# Fitting a minibinder to deoxyribose-phosphate aldolase

The surface this binder covers on bacterial deoxyribose-phosphate aldolase is made of three helical stretches and nearby loops, where nonpolar patches lie among polar and charged side chains. The binder is a small protein of 63 residues in three helices.

Target sequence: MRDELAKYIEHTLLLPQAVESDYERLCREALEYEFHGVCVPPSRVRLACSILDGSDVRVVTVVGFPLGFQTTAAKVFEAENALAEGAQELDLVINIGLLKEGLWTAVEQEISSIVRAAERAADSGEESPVIKVIIETCYLTDKEKSTAAQIIHAAGADFVKTSTGFGPQGASVEDVALLHETVRGELRIKAAGGIRTRDHAMALVKAGAVRLGTSRGPDLIK

Starting binder: MIEGLPPEGRREVLEAIREWERAFREDAPNKVVIAAYVRLFFAVKRYGVRELLREVVRRAISQ

Predicted complex (target, then binder):
Amino acid sequence: MRDELAKYIEHTLLLPQAVESDYERLCREALEYEFHGVCVPPSRVRLACSILDGSDVRVVTVVGFPLGFQTTAAKVFEAENALAEGAQELDLVINIGLLKEGLWTAVEQEISSIVRAAERAADSGEESPVIKVIIETCYLTDKEKSTAAQIIHAAGADFVKTSTGFGPQGASVEDVALLHETVRGELRIKAAGGIRTRDHAMALVKAGAVRLGTSRGPDLIK
Amino acid sequence: MIEGLPPEGRREVLEAIREWERAFREDAPNKVVIAAYVRLFFAVKRYGVRELLREVVRRAISQ
């Protein structure tokens, strides 16, 4: 029986010590609970695609993760490679330092380079891969969060995502509510980082998140 | 295009654009910037010119 939260969950494993059997289990849990997708490191995209072939479970990976300070060219290469290996959605980390410096053109141009890479990867008539941009809210002021969301929307990305899960703080209801107030449904919201309980997950959805990144997917279902 | 709108729509959208651009560029308090963005969002939606929203934001950040 599919739980109400299952459609929001991107079941996530990004621990550097994780091995193949951990990714196999991740994918089987996503199939069992009918989660929206799995989120895996770029080096495991092909494996996840193989296990999930023929299912509705999406394969998500990360770009510029977790610190966001790679060059634009490196992030574009990562995106192109991940899409070629079968990733359907990309979670790109914003250049946090450039955002805090107010170098908004550079931030927008980097994001739109990734959006264009996704458009190029799509066959004629197919929808482009989904692009989510992680802003790492724990390092940002409320003004910087709102500005980032507006830049992400202008660049043509599909989601703003709160957190990498590797920062000092993760998702908060307050941050999701602020992002929702800022973009009013024109940009979708993924919450991630520290989502360990069903009550927290439900509160984030109520605040406006339409995706949840969590390593605890099965725990949220009961 | 804004030129294809009735006069009241053209005025509403232009005023919303100017208000948001001013708040954004002048580093107004965040509540003021968000309120201006929301007014701009609903103006472009009401008059069927949503594509202007992205153009306005891109021009403002290109300063």

Every statement about binding here is a prediction drawn from a modeled interface, so structures and outcomes alike are computed, not measured.

Each round makes one mutation in the baseline, the best design so far, and is judged against it. Residues numbered above 100 belong to the target, and the rest to the binder.

## The surface around W104 and K143

What does F24M, in the binder's first helix, do to predicted affinity for the target? It lowers it sharply. In the baseline, F24 rests against the target's W104 and T147, but with methionine the binder cannot be placed reliably. A flat, rigid ring may fill this patch better than a flexible chain, though there are no dependable new contacts to confirm that. F24 stays.

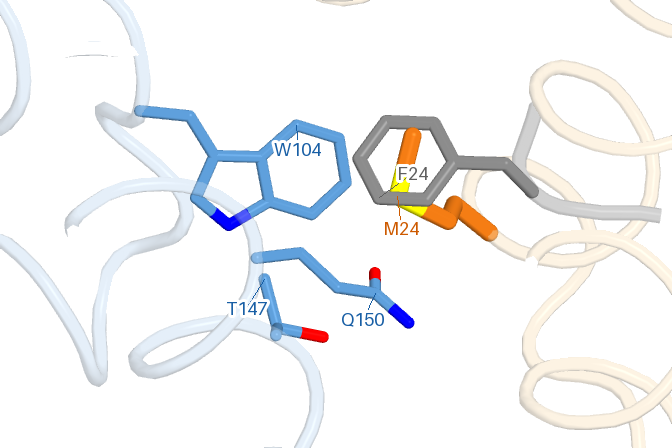
F24M beside target residues W104, T147 and Q150, with the old side chain in gray, the new one in orange and the target's residues in blue. Dashes in these pictures mark polar contacts in a single prediction; some don't hold up in repeat predictions, and the text doesn't count them.

In which direction would you expect N30D, in the second helix, to shift affinity? Downward, and the predicted drop is large. N30 lies against the target's K143 and hydrogen bonds to S146 and the backbone of D142. The aspartate variant has no trustworthy position on the target. Aspartate is nearly the same shape as asparagine, but it cannot donate a hydrogen bond and brings a negative charge near D142. Either difference could be responsible.

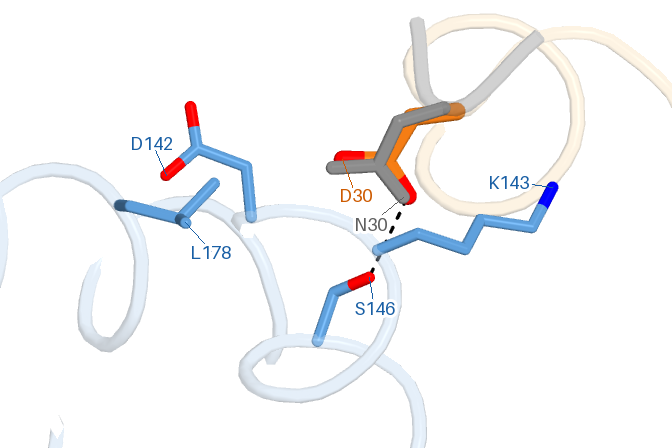
N30D with the target's D142, K143, S146 and L178.

Is I61V, in the third helix, harmful or helpful to the modeled complex? Harmful. I61 touches the target's W104 and E108, and its backbone hydrogen bonds to T105. Valine, one carbon smaller, keeps all of this and also meets I151, while elsewhere the binder's V38 loses touch with R184. These contacts do not clearly explain the decline, and isoleucine is retained.

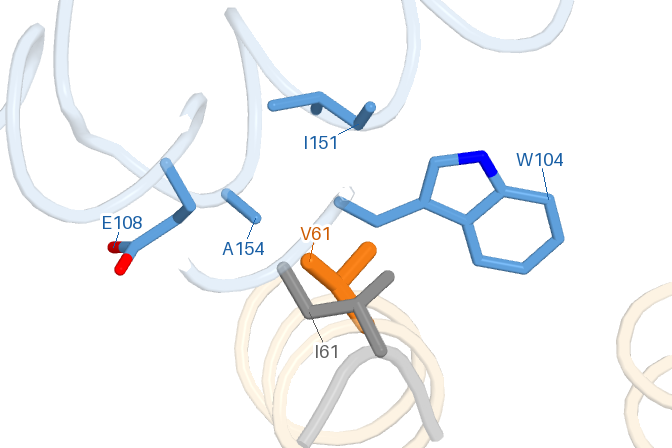
I61V among the target's W104, E108, I151 and A154.

Would you call N30Q good or bad news for predicted binding? Very bad news. Asparagine's hydrogen bonds to D142 and S146 give way to a complex whose arrangement is uncertain. Glutamine offers the same neutral amide on a chain one carbon longer, so charge cannot account for both results at this position. The site seems to need a particular reach as well as particular chemistry.

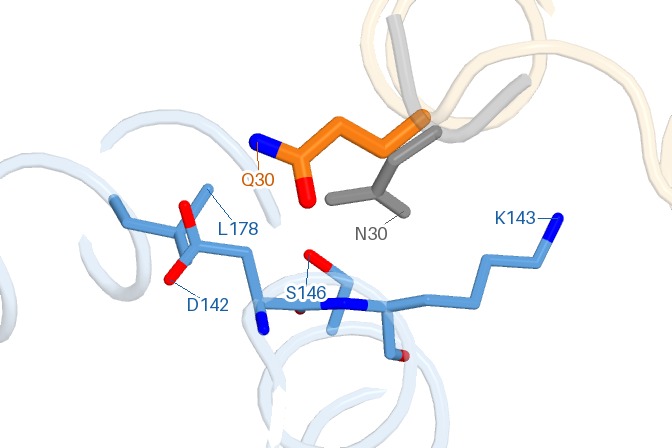
N30Q near the target's D142, K143, S146 and L178.

## From Q150 and H153 to the loop at E186

What happens to computed affinity with W20Y, in the first helix? It rises. Tryptophan only grazes the target's Q150, whereas tyrosine forms a hydrogen bond with it. A hydroxyl at the tip of a ring is a good partner for a glutamine amide, which plausibly explains part of the gain.

Other contacts shift too. The binder's Y37 gains a hydrogen bond to the Q150 backbone, and both Y37 and F41 settle against H153. Meanwhile F24 leaves W104, Y37 leaves T182, and R50 loses its salt bridge to E186. W20Y is carried forward as the new baseline.

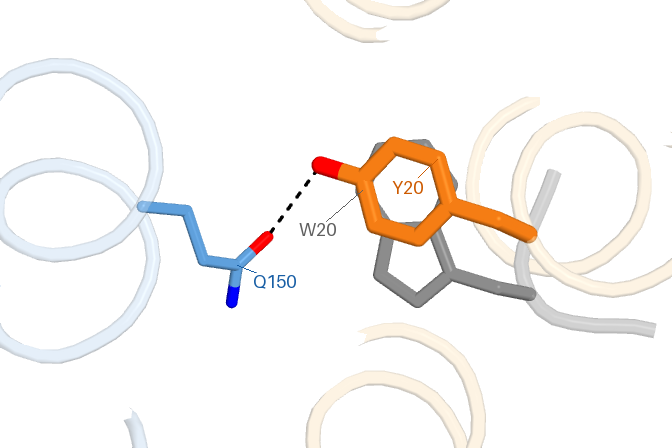
W20Y next to the target's Q150.

Which way does F41Y, in the second helix, move predicted affinity? Downward. F41 lies against the target's H153, V183, R184 and E186. Tyrosine keeps those neighbors and adds a hydrogen bond to the V183 backbone, but the binder's Y37 no longer packs against H153. Making room for the hydroxyl may cost more than the new bond returns, so an added hydrogen bond need not mean a better design.

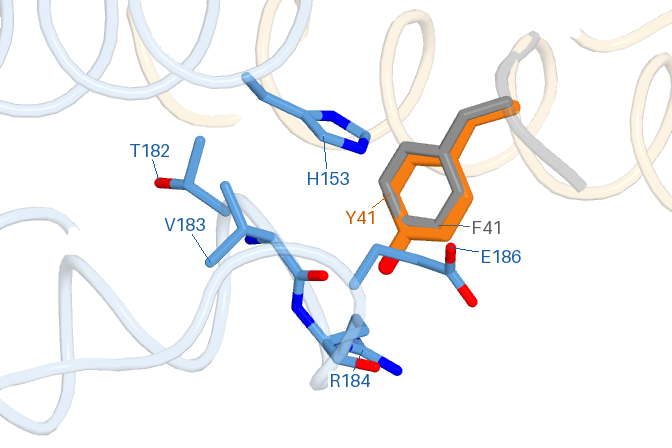
F41Y with the target's H153, T182, V183, R184 and E186.

Does F41D help or harm the modeled complex? It harms it. The ring's packing disappears, and aspartate puts a negative charge close to the target's E186, which is also negative. Y37 loses its packing on H153 and its bond to the Q150 backbone. R50 trades a hydrogen bond to H153 for a salt bridge with E186, and F24 returns to W104. Repulsion and lost packing probably outweigh those recoveries.

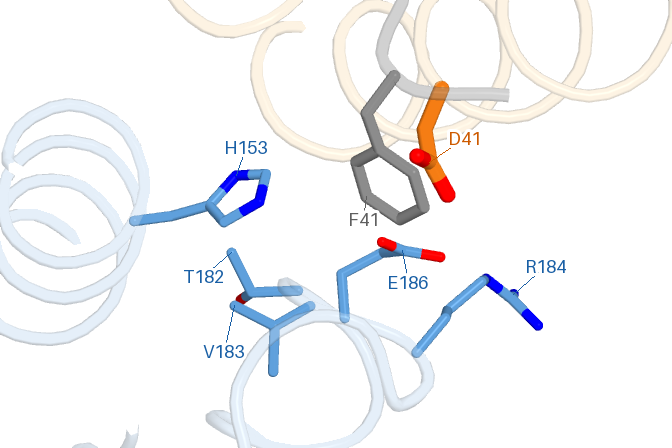
F41D alongside the target's H153, V183, R184 and E186.

Is Y37D, also in the second helix, welcome or unwelcome news for predicted binding? Most unwelcome. In the baseline, Y37 lies across the target's Q150 and H153, hydrogen bonding to the backbone of the former and to the latter. With aspartate, no convincing binding arrangement emerges. A short, charged side chain presumably can neither cover that surface nor reach the same partners.

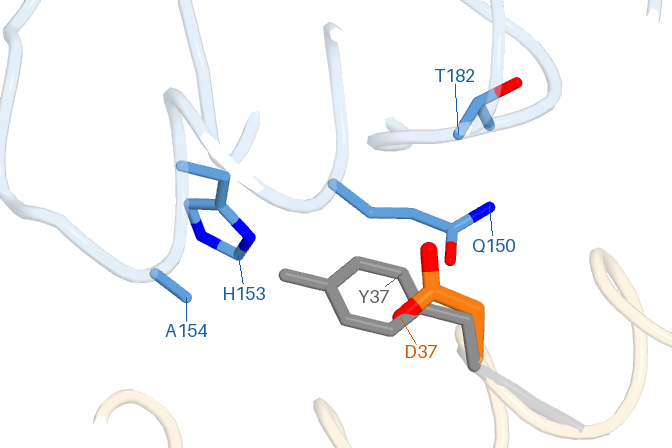
Y37D laid onto the earlier design's pose, with the target's Q150, H153, A154 and T182.

## Along the S146 helix and its neighbors

Can you tell what I34L, in the second helix, does to expected affinity? It lowers it greatly. I34 sits against the target's S146 and E181, while leucine touches S146 and Q150. Along the same binder helix, N30 loses its bond to the D142 backbone, and both V38 and F41 part from R184. The two side chains are equal in size but branch at different carbons, which suggests that shape here affects how the whole helix is seated.

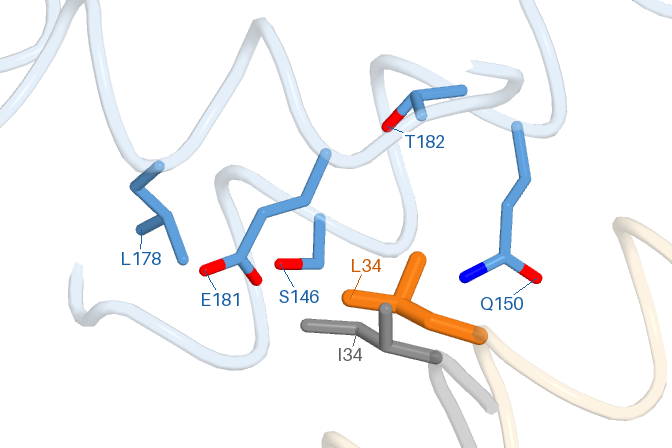
I34L among the target's S146, Q150, L178, E181 and T182.

Does I61F send computed affinity up or down? Down. In the current baseline, I61 contacts the target's W104, E108 and I151, and phenylalanine keeps only W104 and I151. F24 regains W104, but V57 loses I151 and N30 loses its bond to D142. Since the smaller valine also falls short, this spot appears to prefer the size and shape of isoleucine.

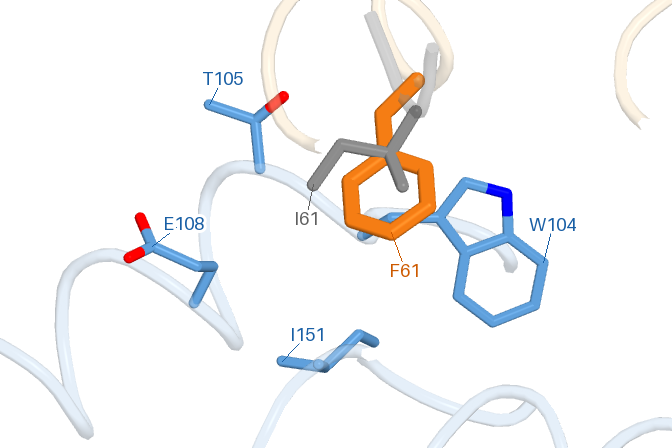
I61F with the target's W104, T105, E108 and I151.

Is N30F helpful or harmful to the predicted complex? Very harmful. Phenylalanine's ring cannot make the hydrogen bonds that asparagine forms with D142 and S146, and the binder's placement becomes unreliable. Together with the aspartate and glutamine results, this points to a site suited to a short, neutral amide.

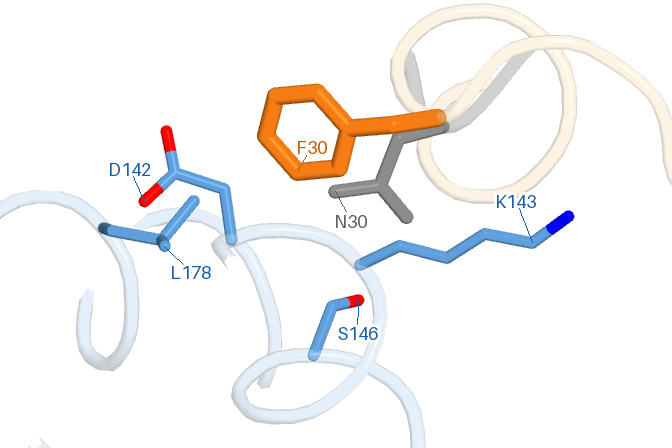
N30F beside the target's D142, K143, S146 and L178.

What sort of news is Y37F for modeled binding? Bad news, by a wide margin. Without the hydroxyl, the ring gives up its packing and hydrogen bonds at Q150 and H153 and lies against T182 and V183. F24 exchanges T147 for W104 and Q150, I34 leaves S146, and F41 leaves H153, although R50 recovers its salt bridge to E186. The hydroxyl may help position the ring and its neighbors in this baseline, which still carries only W20Y.

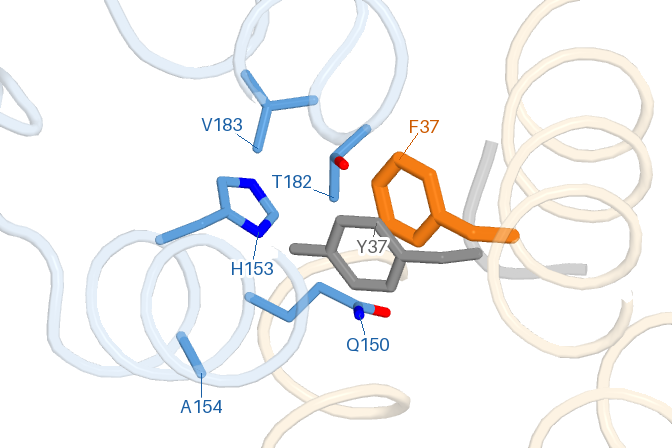
Y37F with the target's Q150, H153, A154, T182 and V183.

## The edges at E186 and K143

What does F41Q do to predicted affinity? It raises it. Glutamine gives up the ring's contacts with H153, V183 and R184, stays against E186, and hydrogen bonds to the backbone of T182. A flexible, neutral amide may reach that backbone without tyrosine's bulk or aspartate's charge.

Elsewhere, F24 regains W104 and the backbone of D27 bonds to K143. Y37 picks up T182 while losing its packing on H153 and its hydrogen bonds to Q150 and H153, so those bonds are apparently not needed in every setting. F41Q joins W20Y in the baseline.

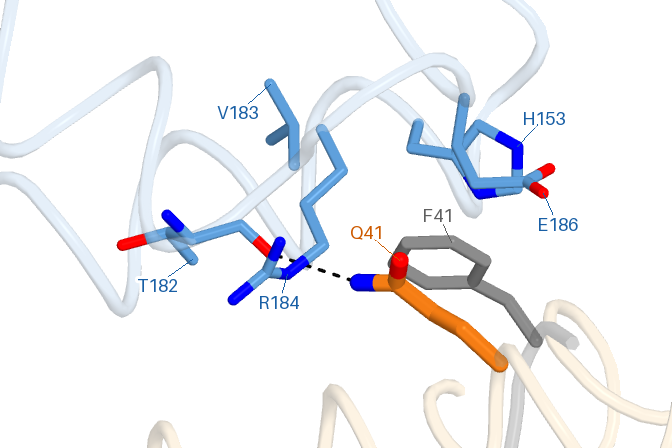
F41Q near the target's H153, T182, V183, R184 and E186.

In which direction does A28E, in the loop after the first helix, shift expected affinity? Neither, as it stays about the same. Alanine and glutamate both hydrogen bond to the target's K143 through their backbone, and the new acidic side chain forms no salt bridge with that lysine. A contact made by the backbone probably depends little on the side chain. The baseline keeps A28.

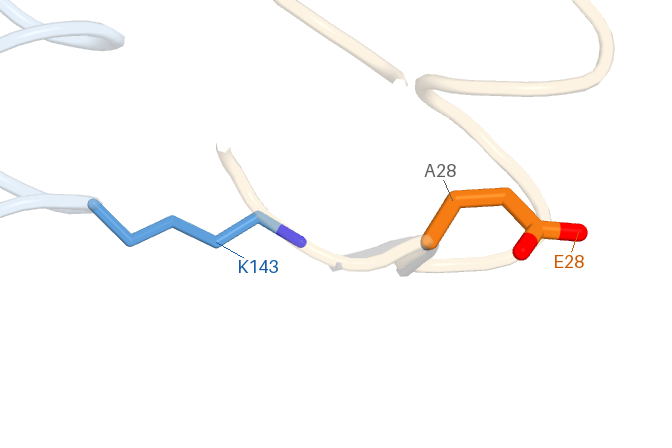
A28E beside the target's K143.

Is K45Y, in the second helix, harmful or helpful to the computed complex? Strongly harmful. K45 has no lasting contact with the target, whereas tyrosine leans on E186 and hydrogen bonds to it. Y37 also regains its bond to H153, but Q41 loses its bond to the T182 backbone. The new ring may disturb Q41, though the contacts alone do not explain so large a drop. K45 stays.

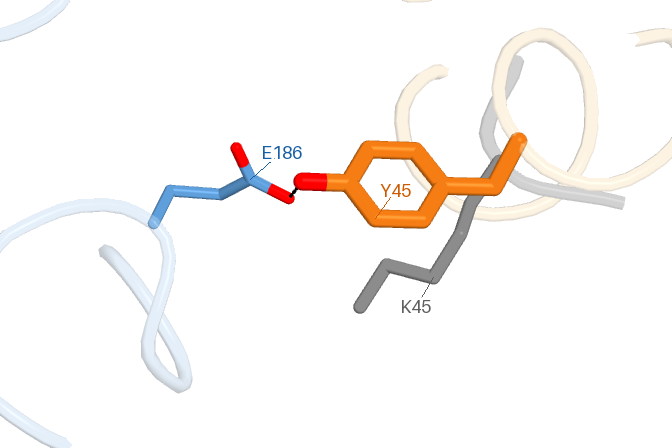
K45Y next to the target's E186.

## The interface as a whole

The best design is W20Y/F41Q. It is predicted to bind far better than the starting binder, and its interface is modeled with confidence.

Final binder: MIEGLPPEGRREVLEAIREYERAFREDAPNKVVIAAYVRLQFAVKRYGVRELLREVVRRAISQ

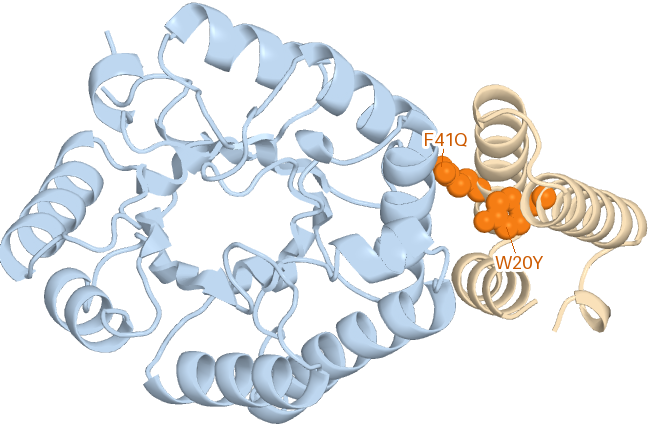
The final complex, with the target in pale blue, the binder in pale orange and the side chains changed by W20Y/F41Q as orange spheres.

The predictions favor a binder that engages this target with all three helices. On the first, they favor an aromatic F24 against the target's W104 and T147, and a tyrosine at 20 to hydrogen bond with Q150. On the second, they favor the short amide of N30 at D142 and S146, the branched shape of I34 at S146 and E181, both ring and hydroxyl at Y37, and a neutral glutamine at 41 to reach the T182 backbone. On the third, isoleucine at 61 suits W104 and E108 better than the smaller or larger residue tried. Salt bridges from the binder's D27, R50 and R58 to K143, E186 and E108, and packing by L53, R54 and V57 around H153 and A154, add to the interface, though no round tests them.

The predictions argue against acidic side chains at 30, 37 and 41, and against tyrosine at 41 or 45, even though it adds a hydrogen bond. They also advise caution with seemingly mild swaps at 24, 30, 34 and 37, where a change as small as one carbon, one branch point or one hydroxyl brings a large loss in predicted binding.